# Fitting an antibody Fv to a helix and strand of an ACT domain

An arginine-rich helix beside a largely nonpolar strand poses a mixed chemical problem: a binder has to accommodate charges that are costly to strip of water while also covering greasy side chains and exposed backbone. That was the site on this target, an ACT domain-containing protein, and the binder was an antibody Fv. All structures and binding outcomes described here were computed, not measured.

Target: MTPLPEAAITVSAVRPLDTLLRVAEEARLRRHVRVLTMSLQAMPTTGGSEIELHVQGGHRDVELLCARLRRLVDVRTVMAVPR

Starting design: VH: QVQLVQSGAEVKKPGSSVKVSCKASGGIFGPSIFSWVRQAPGQGLEWMGWILRIYGTTNYAQKFQGRVIITADESSNTAYMELNSLKSEDTAVYYCAKYEFLPIPSDPSISTLVLAIWGQGTMVTVSS VL: DIVLTQTPLSLPVSLGDQASISCRSSQSLLLDPGDNSLHWYLQKPGQSPKLLIYKASNRLSGVPDRFSGSGSGTDFTLKISRVEAEDLGVYFCSQDSLLAGLTFGAGTKLELK

The two are predicted to dock like this:
């Protein structure tokens, strides 16, 4: 059996802790996407934050999660690339 | 405004390789992701692959896996597409195109990634 | 694999006519309410494709308001309310995903009768 694909999701956000909690809640609600890691990185040059999720799930399920993340308060951009 | 300028037309023999360049100029910001798309004469558009410039990460269409190599040079803002083992059916115009984050007018706080900026195209002719 | 089917493949019109072009996807392109990953491009003779409409219904800045996109899920339509000579060419719908890749419809040639 072929393992499900892995992807890296990068979320650019303004208020990191509040946004991280909302991102985690959305990811938990997605039963077809498994979160392998989640991290928060401060961006020294801009003062903003970047949330990275490494996930396992089919391409459509990951895209559905990304669409929901784009609607979250303080989220500026969401990008997913294969791992 | 971002502009993409591609290298000139090429005539190649079957079995050889071609490497097309695509230089980006103008205010480049956000993700630097480039796709390569080709169009055989009188035919539709065919996606070949993309590259994320910062990491060198690539994703190739299955049809071209093993024959295409997409690279980027961050210092010169140039992407490259190399197609190996050329055949007559590879005769086409080869386009590079760049993704941009575009706002959704009904909710401008949302930005979406769209393939928006296209180069002028490079004709590659493969003939014996 | 996602397949995009455009109809018609050729659309003869007179200037001033309304034109309607259909794009049907083999899989739903709906990601969230009002969020469909479908785009429209125009390729004029001898030119590269140019983006007209993104995410089904949003006109790119500078695109005339006679162009409108609609649809959701699997069925999408591009309409031109009053065709002008500058609108002639081939229209492509596309779907894209950095994960799954990019797919184009076969194109619809908008041409004078």
């Amino acid at each position: 059996m072929t393992p499900l694909p892995e992807a890296a999701i990068t979320v650019s956000a303004v208020r990191p802790l509040d946004t991280l909690l909302r991102v985690a809640e959305e990811a938990r609600l997605r039963r077809h996407v498994r979160v392998l890691t989640m991290s928060l990185q401060a961006m020294p040059t801009t003062g903003g934050s970047e949330i990275e999720l490494h996930v396992q799930g089919g391409h459509r399920d990951v895209e559905l999660l990304c669409a929901r993340l784009r609607r979250l308060v303080d989220v500026r951009t969401v990008m997913a690339v294969p791992r | 405004q971002v502009q993409l300028v591609q290298s000139g037309a090429e005539v190649k023999k079957p079995g050889s390789s071609v490497k097309v360049s695509c230089k980006a100029s103008g205010g480049i910001f956000g993700p630097s992701i480039f796709s390569w798309v080709r169009q055989a004469p009188g035919q539709g558009l065919e996606w070949m692959g993309w590259i994320l410039r910062i990491y060198g990460t690539t994703n190739y269409a299955q049809k071209f896996q093993g024959r295409v190599i997409i690279t980027a040079d961050e210092s010169s803002n140039t992407a490259y597409m190399e197609l190996n083992s050329l055949k007559s059916e590879d005769t086409a115009v080869y386009y590079c195109a760049k993704y941009e984050f575009l706002p959704i007018p009904s909710d401008p706080s949302i930005s979406t990634l769209v393939l928006a900026i296209w180069g002028q195209g490079t004709m590659v002719t493969v003939s014996s | 694999d996602i397949v995009l089917t455009q109809t018609p493949l050729s659309l003869p019109v007179s200037l001033g006519d309304q034109a309607s072009i259909s794009c049907r996807s083999s899989q739903s392109l709906l990601l969230d309410p009002g969020d469909n990953s479908l785009h429209w491009y125009l390729q004029k003779p001898g030119q590269s494709p140019k983006l007209l409409i993104y995410k089904a219904s949003n006109r790119l800045s500078g695109v005339p308001d006679r162009f409108s996109g609609s649809g959701s899920g699997t069925d999408f339509t591009l309409k031109i309310s009053r065709v002008e000579a500058e609108d002639l060419g081939v229209y492509f719908c596309s779907q894209d995903s950095l994960l799954a890749g990019l797919t184009f419809g076969a194109g619809t040639k908008l041409e004078l009768k």

Numbering is sequential along each chain and follows no antibody scheme.

At the start, light-chain CDR-L1 lay along the target helix. Its S28 and L30 made backbone hydrogen bonds to target R60, and its D32 formed salt bridges with target R68 and R71. Light-chain S97 hydrogen-bonded to target E63, while light-chain L99 bridged helix and strand. Heavy-chain P31, W50 and F101 rested on the strand, between target T77 and P82. Each variant was made from, and compared with, the best design so far, called the working design.

## Heavy-chain T112Y

Heavy-chain T112, in CDR-H3, had no steady contact with the target. The takeaway for T112Y was that predicted binding improved greatly, and it became the working design.

The tyrosine packed on target R70, and neighboring heavy-chain S111 gained a backbone-to-backbone hydrogen bond with target R76. An aromatic ring can lie against an arginine's aliphatic stem or flat guanidinium, and here it probably reached a surface that threonine could not.

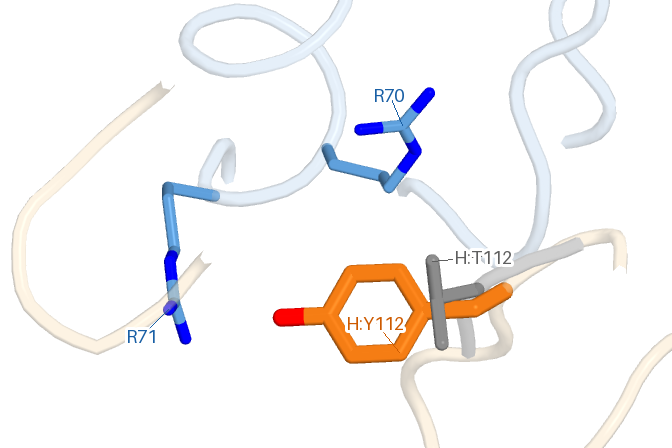
Heavy-chain T112Y with target R70 and R71, showing the old side chain in gray, the new one in orange and target residues in blue. Each close-up shows one of several predicted models, with close polar atoms joined by dashes; the text counts only contacts that most of the models share.

## Heavy-chain W50F and light-chain L30F

Heavy-chain W50, in CDR-H2, packed on target V81 and P82, while light-chain L30 bonded to target R60 through its backbone. In the W50F/L30F variant, the modelled association was weaker than in the working design, so neither mutation was kept.

Light-chain F30 preserved the backbone bond, but heavy-chain F50 reached only P82. The smaller ring's loss of V81 was a plausible cause, although the pairing left the blame unassigned.

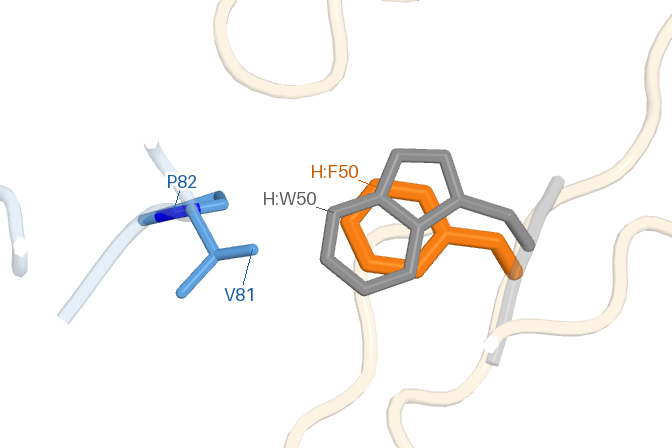
Heavy-chain W50F with target V81 and P82.

## Light-chain A100G

Light-chain A100, in CDR-L3, only grazed target H59 and E63. In the calculations, A100G was predicted to weaken binding sharply, and the alanine stayed.

Glycine grazed the same residues, so the contacts offered no explanation. Glycine does allow much more backbone freedom, which may have loosened the loop that presents light-chain L98 and L99.

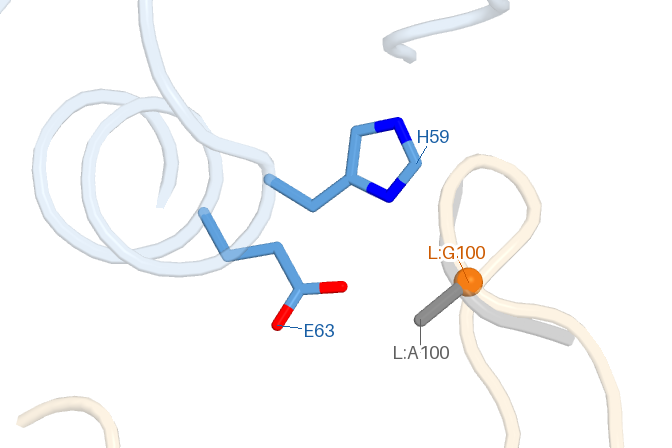
Light-chain A100G with target H59 and E63.

## Heavy-chain I104D

Heavy-chain I104, in CDR-H3, made no steady target contact. For the I104D variant, the computed strength of binding grew, and the mutation joined T112Y in the working design.

The aspartate had no steady partner either. Heavy-chain S111 exchanged its backbone-to-backbone bond for another hydrogen bond to the backbone of target R76, and light-chain L99 gained packing on target E63. A negative charge in the vicinity of target R71 may have helped at a distance, or the loop may simply have settled differently.

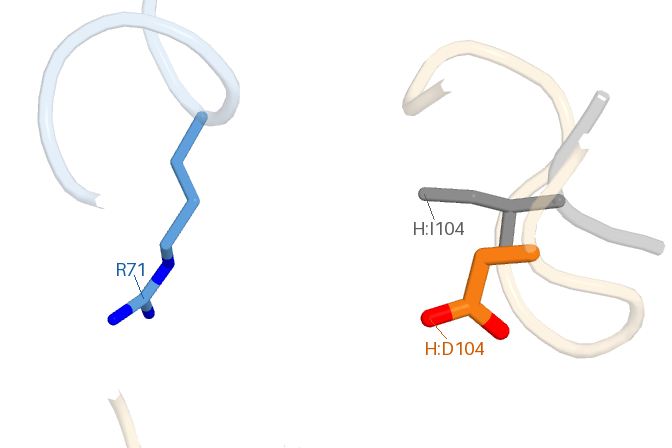
Heavy-chain I104D with target R71.

## Light-chain A100G

In the updated working design, light-chain A100 brushed only target H59. With A100G introduced, what the model showed was much looser binding, and the variant was dropped.

Glycine still brushed H59, but light-chain L99 lost its packing on target E63, and heavy-chain N59 lost a contact with target P82. Such losses away from the mutation were consistent with the alanine helping to position its surroundings.

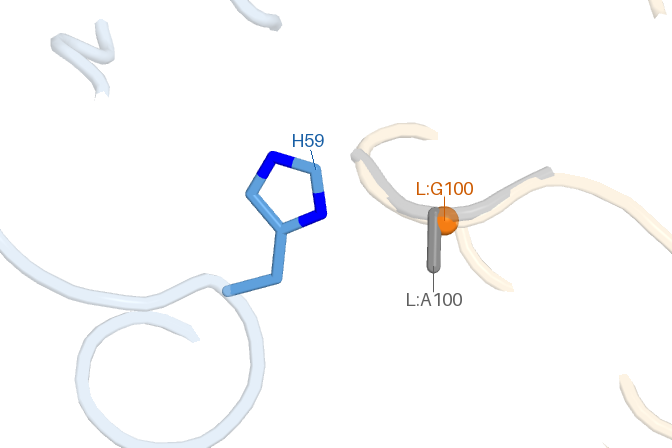
Light-chain A100G with target H59.

## Heavy-chain I33Y

Heavy-chain I33, in CDR-H1, packed on target M79 in the working design. I33Y was flagged for a large predicted loss of affinity and was not kept.

The variant gave no reliable pose, so its contacts could not be read. Tyrosine is longer than isoleucine and ends in a polar hydroxyl, and it may not have fitted the space against the methionine.

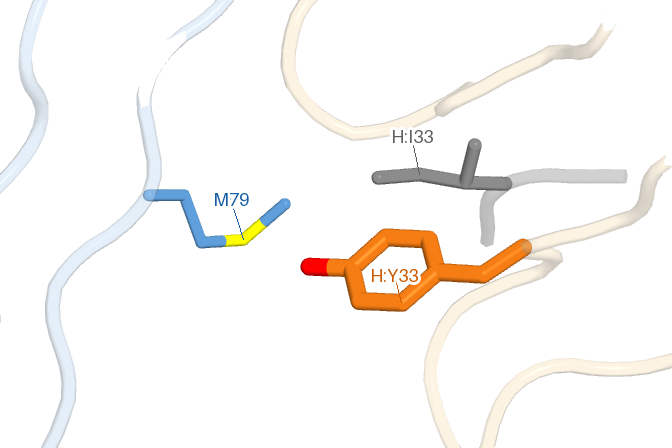
Heavy-chain I33Y with target M79.

## Heavy-chain T57S and light-chain L30S

Heavy-chain T57, in CDR-H2, lightly touched target P82, and light-chain L30 made its backbone bond to target R60. For T57S/L30S, the upshot was that predicted binding held about steady, leaving the working design unchanged.

Heavy-chain S57 had no steady contact, while light-chain S30 kept the bond. That bond had now survived with leucine, phenylalanine and serine, as expected of an interaction made by the main chain.

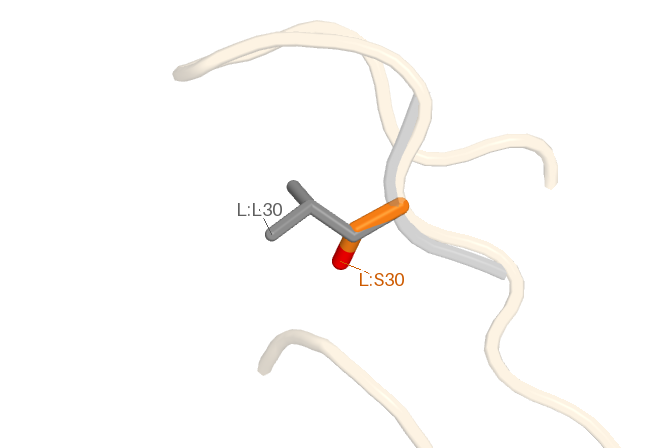
Light-chain L30S, with no target residue close enough to be drawn.

## Heavy-chain W50V

Heavy-chain W50 covered target V81 and P82 at the end of the strand. In the W50V variant, the computed association was far weaker than in the working design, which kept its tryptophan.

Valine made no steady contact. Heavy-chain L52 and Y55 picked up target V81, and Y55 hydrogen-bonded to target T10, but the S111 bond from the heavy chain to target R76 and the packing of light-chain L99 on target E63 were lost. Together with the phenylalanine variant, this suggested that the broad indole provided coverage that smaller side chains could not.

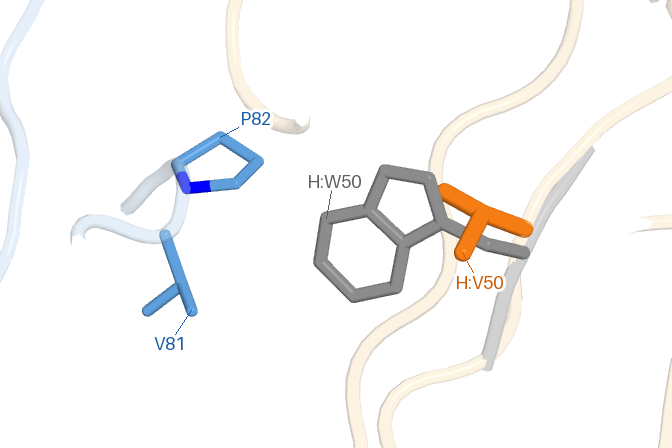
Heavy-chain W50V with target V81 and P82.

## Heavy-chain S111T and light-chain N36D

Heavy-chain S111 hydrogen-bonded to the backbone of target R76, whereas light-chain N36, in CDR-L1, had no steady contact. S111T/N36D was predicted to strengthen binding, and both mutations were carried forward.

Threonine kept the bond, and the aspartate found no steady partner. Threonine's branched side chain might have steadied CDR-H3, or the added negative charge might have suited the basic helix. Neither mutation could be credited alone.

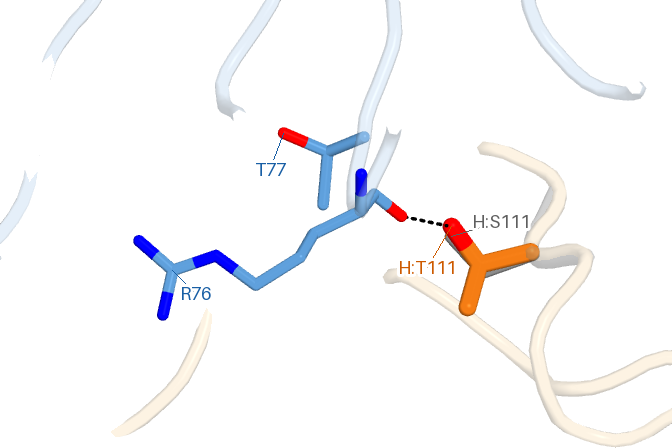
Heavy-chain S111T with target R76 and T77.

## Heavy-chain R53I

Heavy-chain R53, in CDR-H2, had no steady hold on the target. For the R53I variant, the modelled strength of binding stayed about the same, and the mutation was not adopted.

Isoleucine made no steady contact either. Removing a positive charge was evidently not enough in itself, probably because this one lay away from the target's arginines.

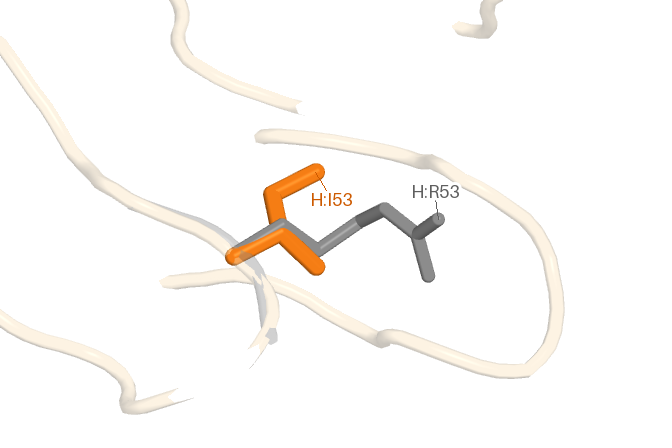
Heavy-chain R53I, with no target residue close enough to be drawn.

## Heavy-chain V114I and light-chain A100G

Heavy-chain V114, in CDR-H3, lacked steady contacts, and light-chain A100 grazed target H59. Introducing V114I/A100G gave much looser predicted binding, so the pair was discarded.

The isoleucine stayed out of steady contact, and the glycine grazed target H59 and E63. Given its earlier behavior alone, A100G was the likelier cause.

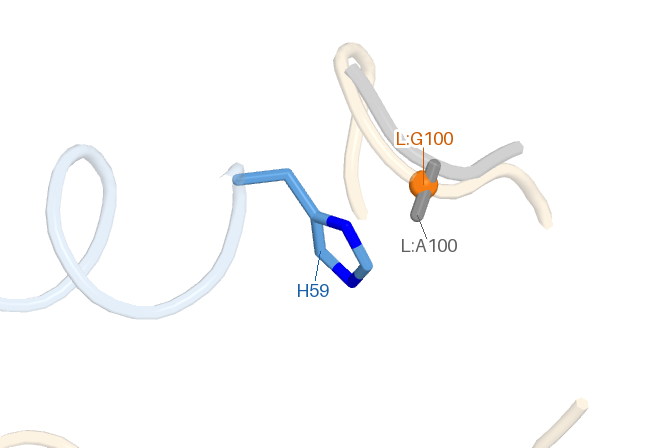
Light-chain A100G with target H59.

## Heavy-chain T111S and light-chain L98I

Heavy-chain T111 bonded to the backbone of target R76, and light-chain L98, in CDR-L3, packed on target M79. T111S/L98I raised a flag for a large computed affinity loss, and neither was kept.

The restored serine maintained the hydrogen bond, but light-chain I98 left M79 and only skimmed target E63 and A80. Isoleucine branches closer to the backbone than leucine, which may have spoiled the fit. The reversion to serine could also have contributed.

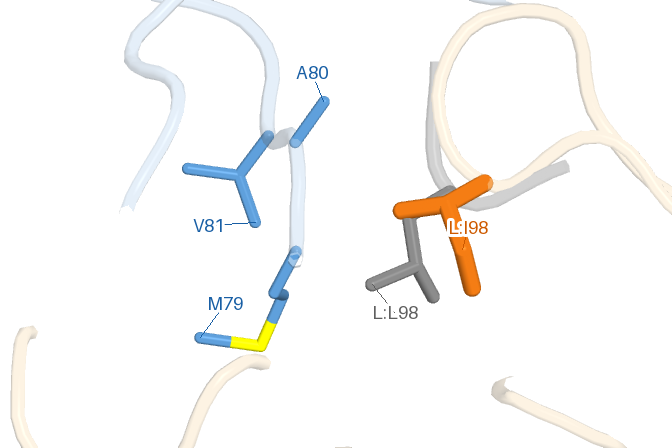
Light-chain L98I with target M79, A80 and V81.

## Heavy-chain F29S

Heavy-chain F29, in CDR-H1, made no steady contact with the target. The takeaway for F29S was that predicted binding changed little, and the working design stood.

Serine was equally uninvolved. The modelled interface apparently did not depend on this ring, though that said little about its role in the antibody's own stability.

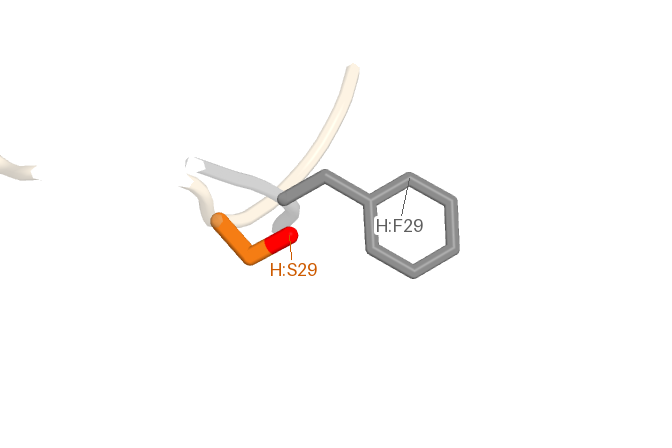
Heavy-chain F29S, with no target residue close enough to be drawn.

## Light-chain A100G

Light-chain A100 still had just a glancing contact with target H59. In this A100G variant, modelled binding was far weaker than in the working design, and alanine was retained.

Glycine grazed target H59 and E63, and light-chain L99 even gained a backbone hydrogen bond to H59. The contacts again failed to explain the loss, leaving an effect on loop conformation as a reasonable inference.

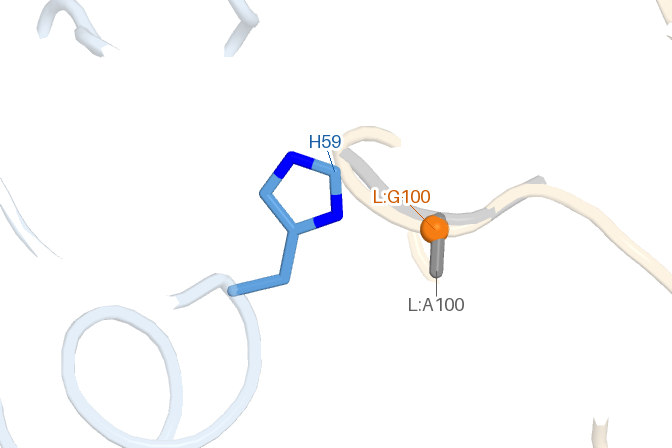
Light-chain A100G with target H59.

## Heavy-chain V114I

Heavy-chain V114 had no steady target partner. On its own, V114I was predicted to leave binding about unchanged, and it was not taken up.

The extra methylene produced no steady contact. This result pointed to light-chain A100G as the source of the loss when the two were combined.

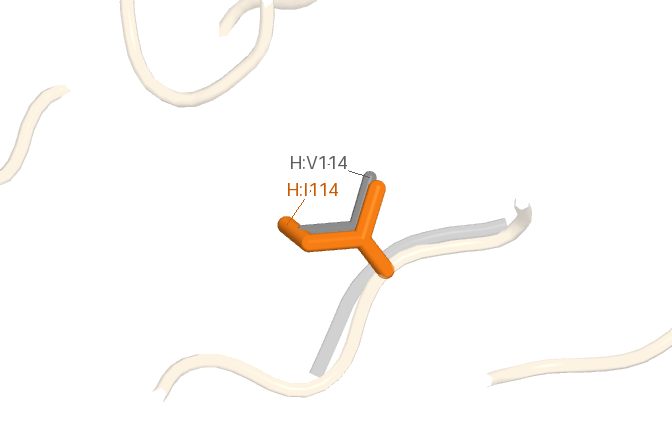
Heavy-chain V114I, with no target residue close enough to be drawn.

## Light-chain S97E/L98F

Light-chain S97 hydrogen-bonded to target E63, and light-chain L98 packed on target M79. For the S97E/L98F variant, the computed strength of binding shrank drastically, and both mutations were rejected.

No trustworthy pose emerged. Glutamate would have replaced a hydrogen-bond donor with a negative charge beside E63, and phenylalanine may have crowded M79, but the two effects could not be separated.

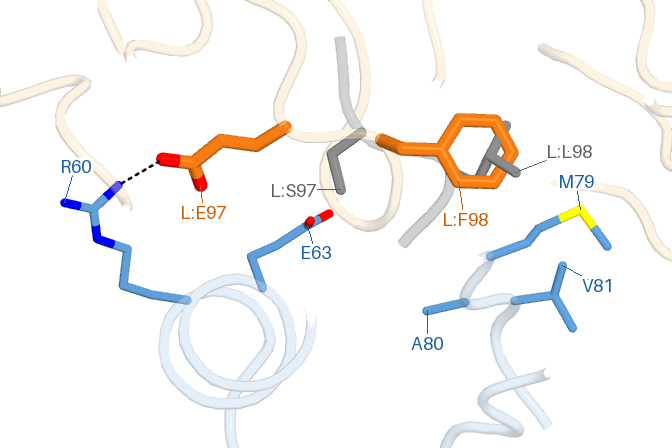
Light-chain S97E/L98F with target R60, E63, M79, A80 and V81.

## Heavy-chain I33L

Heavy-chain I33 sat against target M79. With I33L in place, the model showed roughly steady binding, and the working design kept isoleucine.

Leucine only skimmed M79, but heavy-chain L52 now packed on it, perhaps compensating. The position thus seemed to accept an aliphatic side chain of similar size, unlike the bulkier tyrosine.

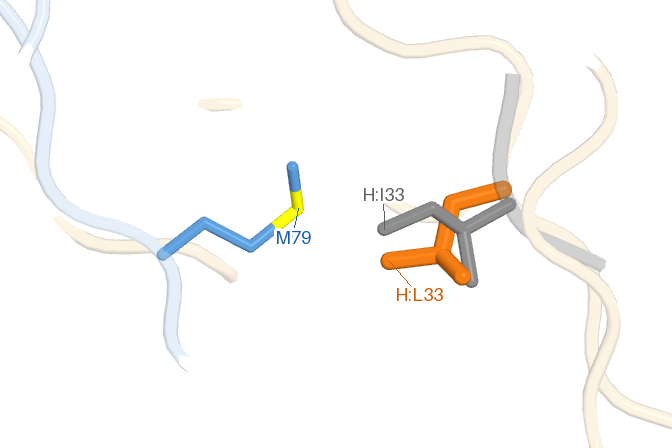
Heavy-chain I33L with target M79.

## Light-chain D35Y

Light-chain D35, in CDR-L1, formed a salt bridge with target R70 in the working design. D35Y was flagged for a large drop in predicted affinity and was set aside.

The tyrosine packed on target A67 and hydrogen-bonded to R70. Heavy-chain L52 gained packing on target M79, and light-chain K55 no longer held its like charge close to R70. These apparent benefits did not make up the difference, suggesting that the charge pairing was worth more here than a neutral hydrogen bond and added packing.

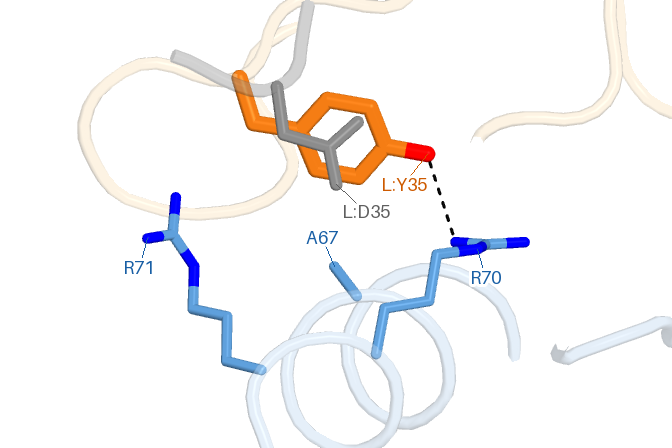
Light-chain D35Y with target A67, R70 and R71.

## The final design

The best design overall carried heavy-chain I104D/S111T/T112Y and light-chain N36D. It was predicted to bind far better than the starting design, with a confidently modelled interface.

Final design: VH: QVQLVQSGAEVKKPGSSVKVSCKASGGIFGPSIFSWVRQAPGQGLEWMGWILRIYGTTNYAQKFQGRVIITADESSNTAYMELNSLKSEDTAVYYCAKYEFLPDPSDPSITYLVLAIWGQGTMVTVSS VL: DIVLTQTPLSLPVSLGDQASISCRSSQSLLLDPGDDSLHWYLQKPGQSPKLLIYKASNRLSGVPDRFSGSGSGTDFTLKISRVEAEDLGVYFCSQDSLLAGLTFGAGTKLELK

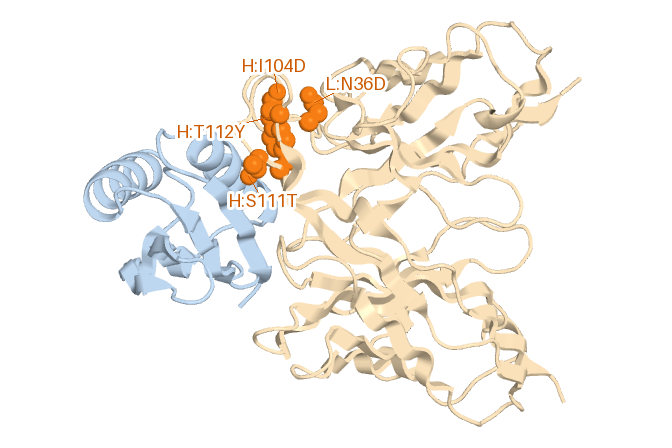
The whole final complex, with the target in pale blue, the binder in pale orange and side chains that differ from the start as orange spheres.

## What this target wants from a binder

On the helix, the predictions favored both charge pairing and packing. Light-chain D32 paired with target R68 and R71, and light-chain D35 with target R70, while heavy-chain Y112 packed on R70 and heavy-chain I110 on R71. Acidic residues without steady contacts, heavy-chain D104 and possibly light-chain D36, also appeared helpful. Target R60 was held by light-chain backbone, and target E63 by the small hydroxyl side chain of light-chain S97.

On the strand, they favored closely fitted nonpolar groups: heavy-chain I33 and L113 and light-chain L98 around target M79, heavy-chain F101 on target T77, and heavy-chain W50 over target V81 and P82. Light-chain L99 spanned helix and strand, and a hydroxyl-bearing residue at heavy-chain 111 bonded to the backbone of target R76.

The predictions argued against shrinking heavy-chain W50, putting tyrosine at heavy-chain 33 or light-chain 35, and, less certainly, altering light-chain S97 or L98. Most consistently, they disfavored glycine at light-chain 100, where an alanine that hardly met the target mattered greatly to modelled binding.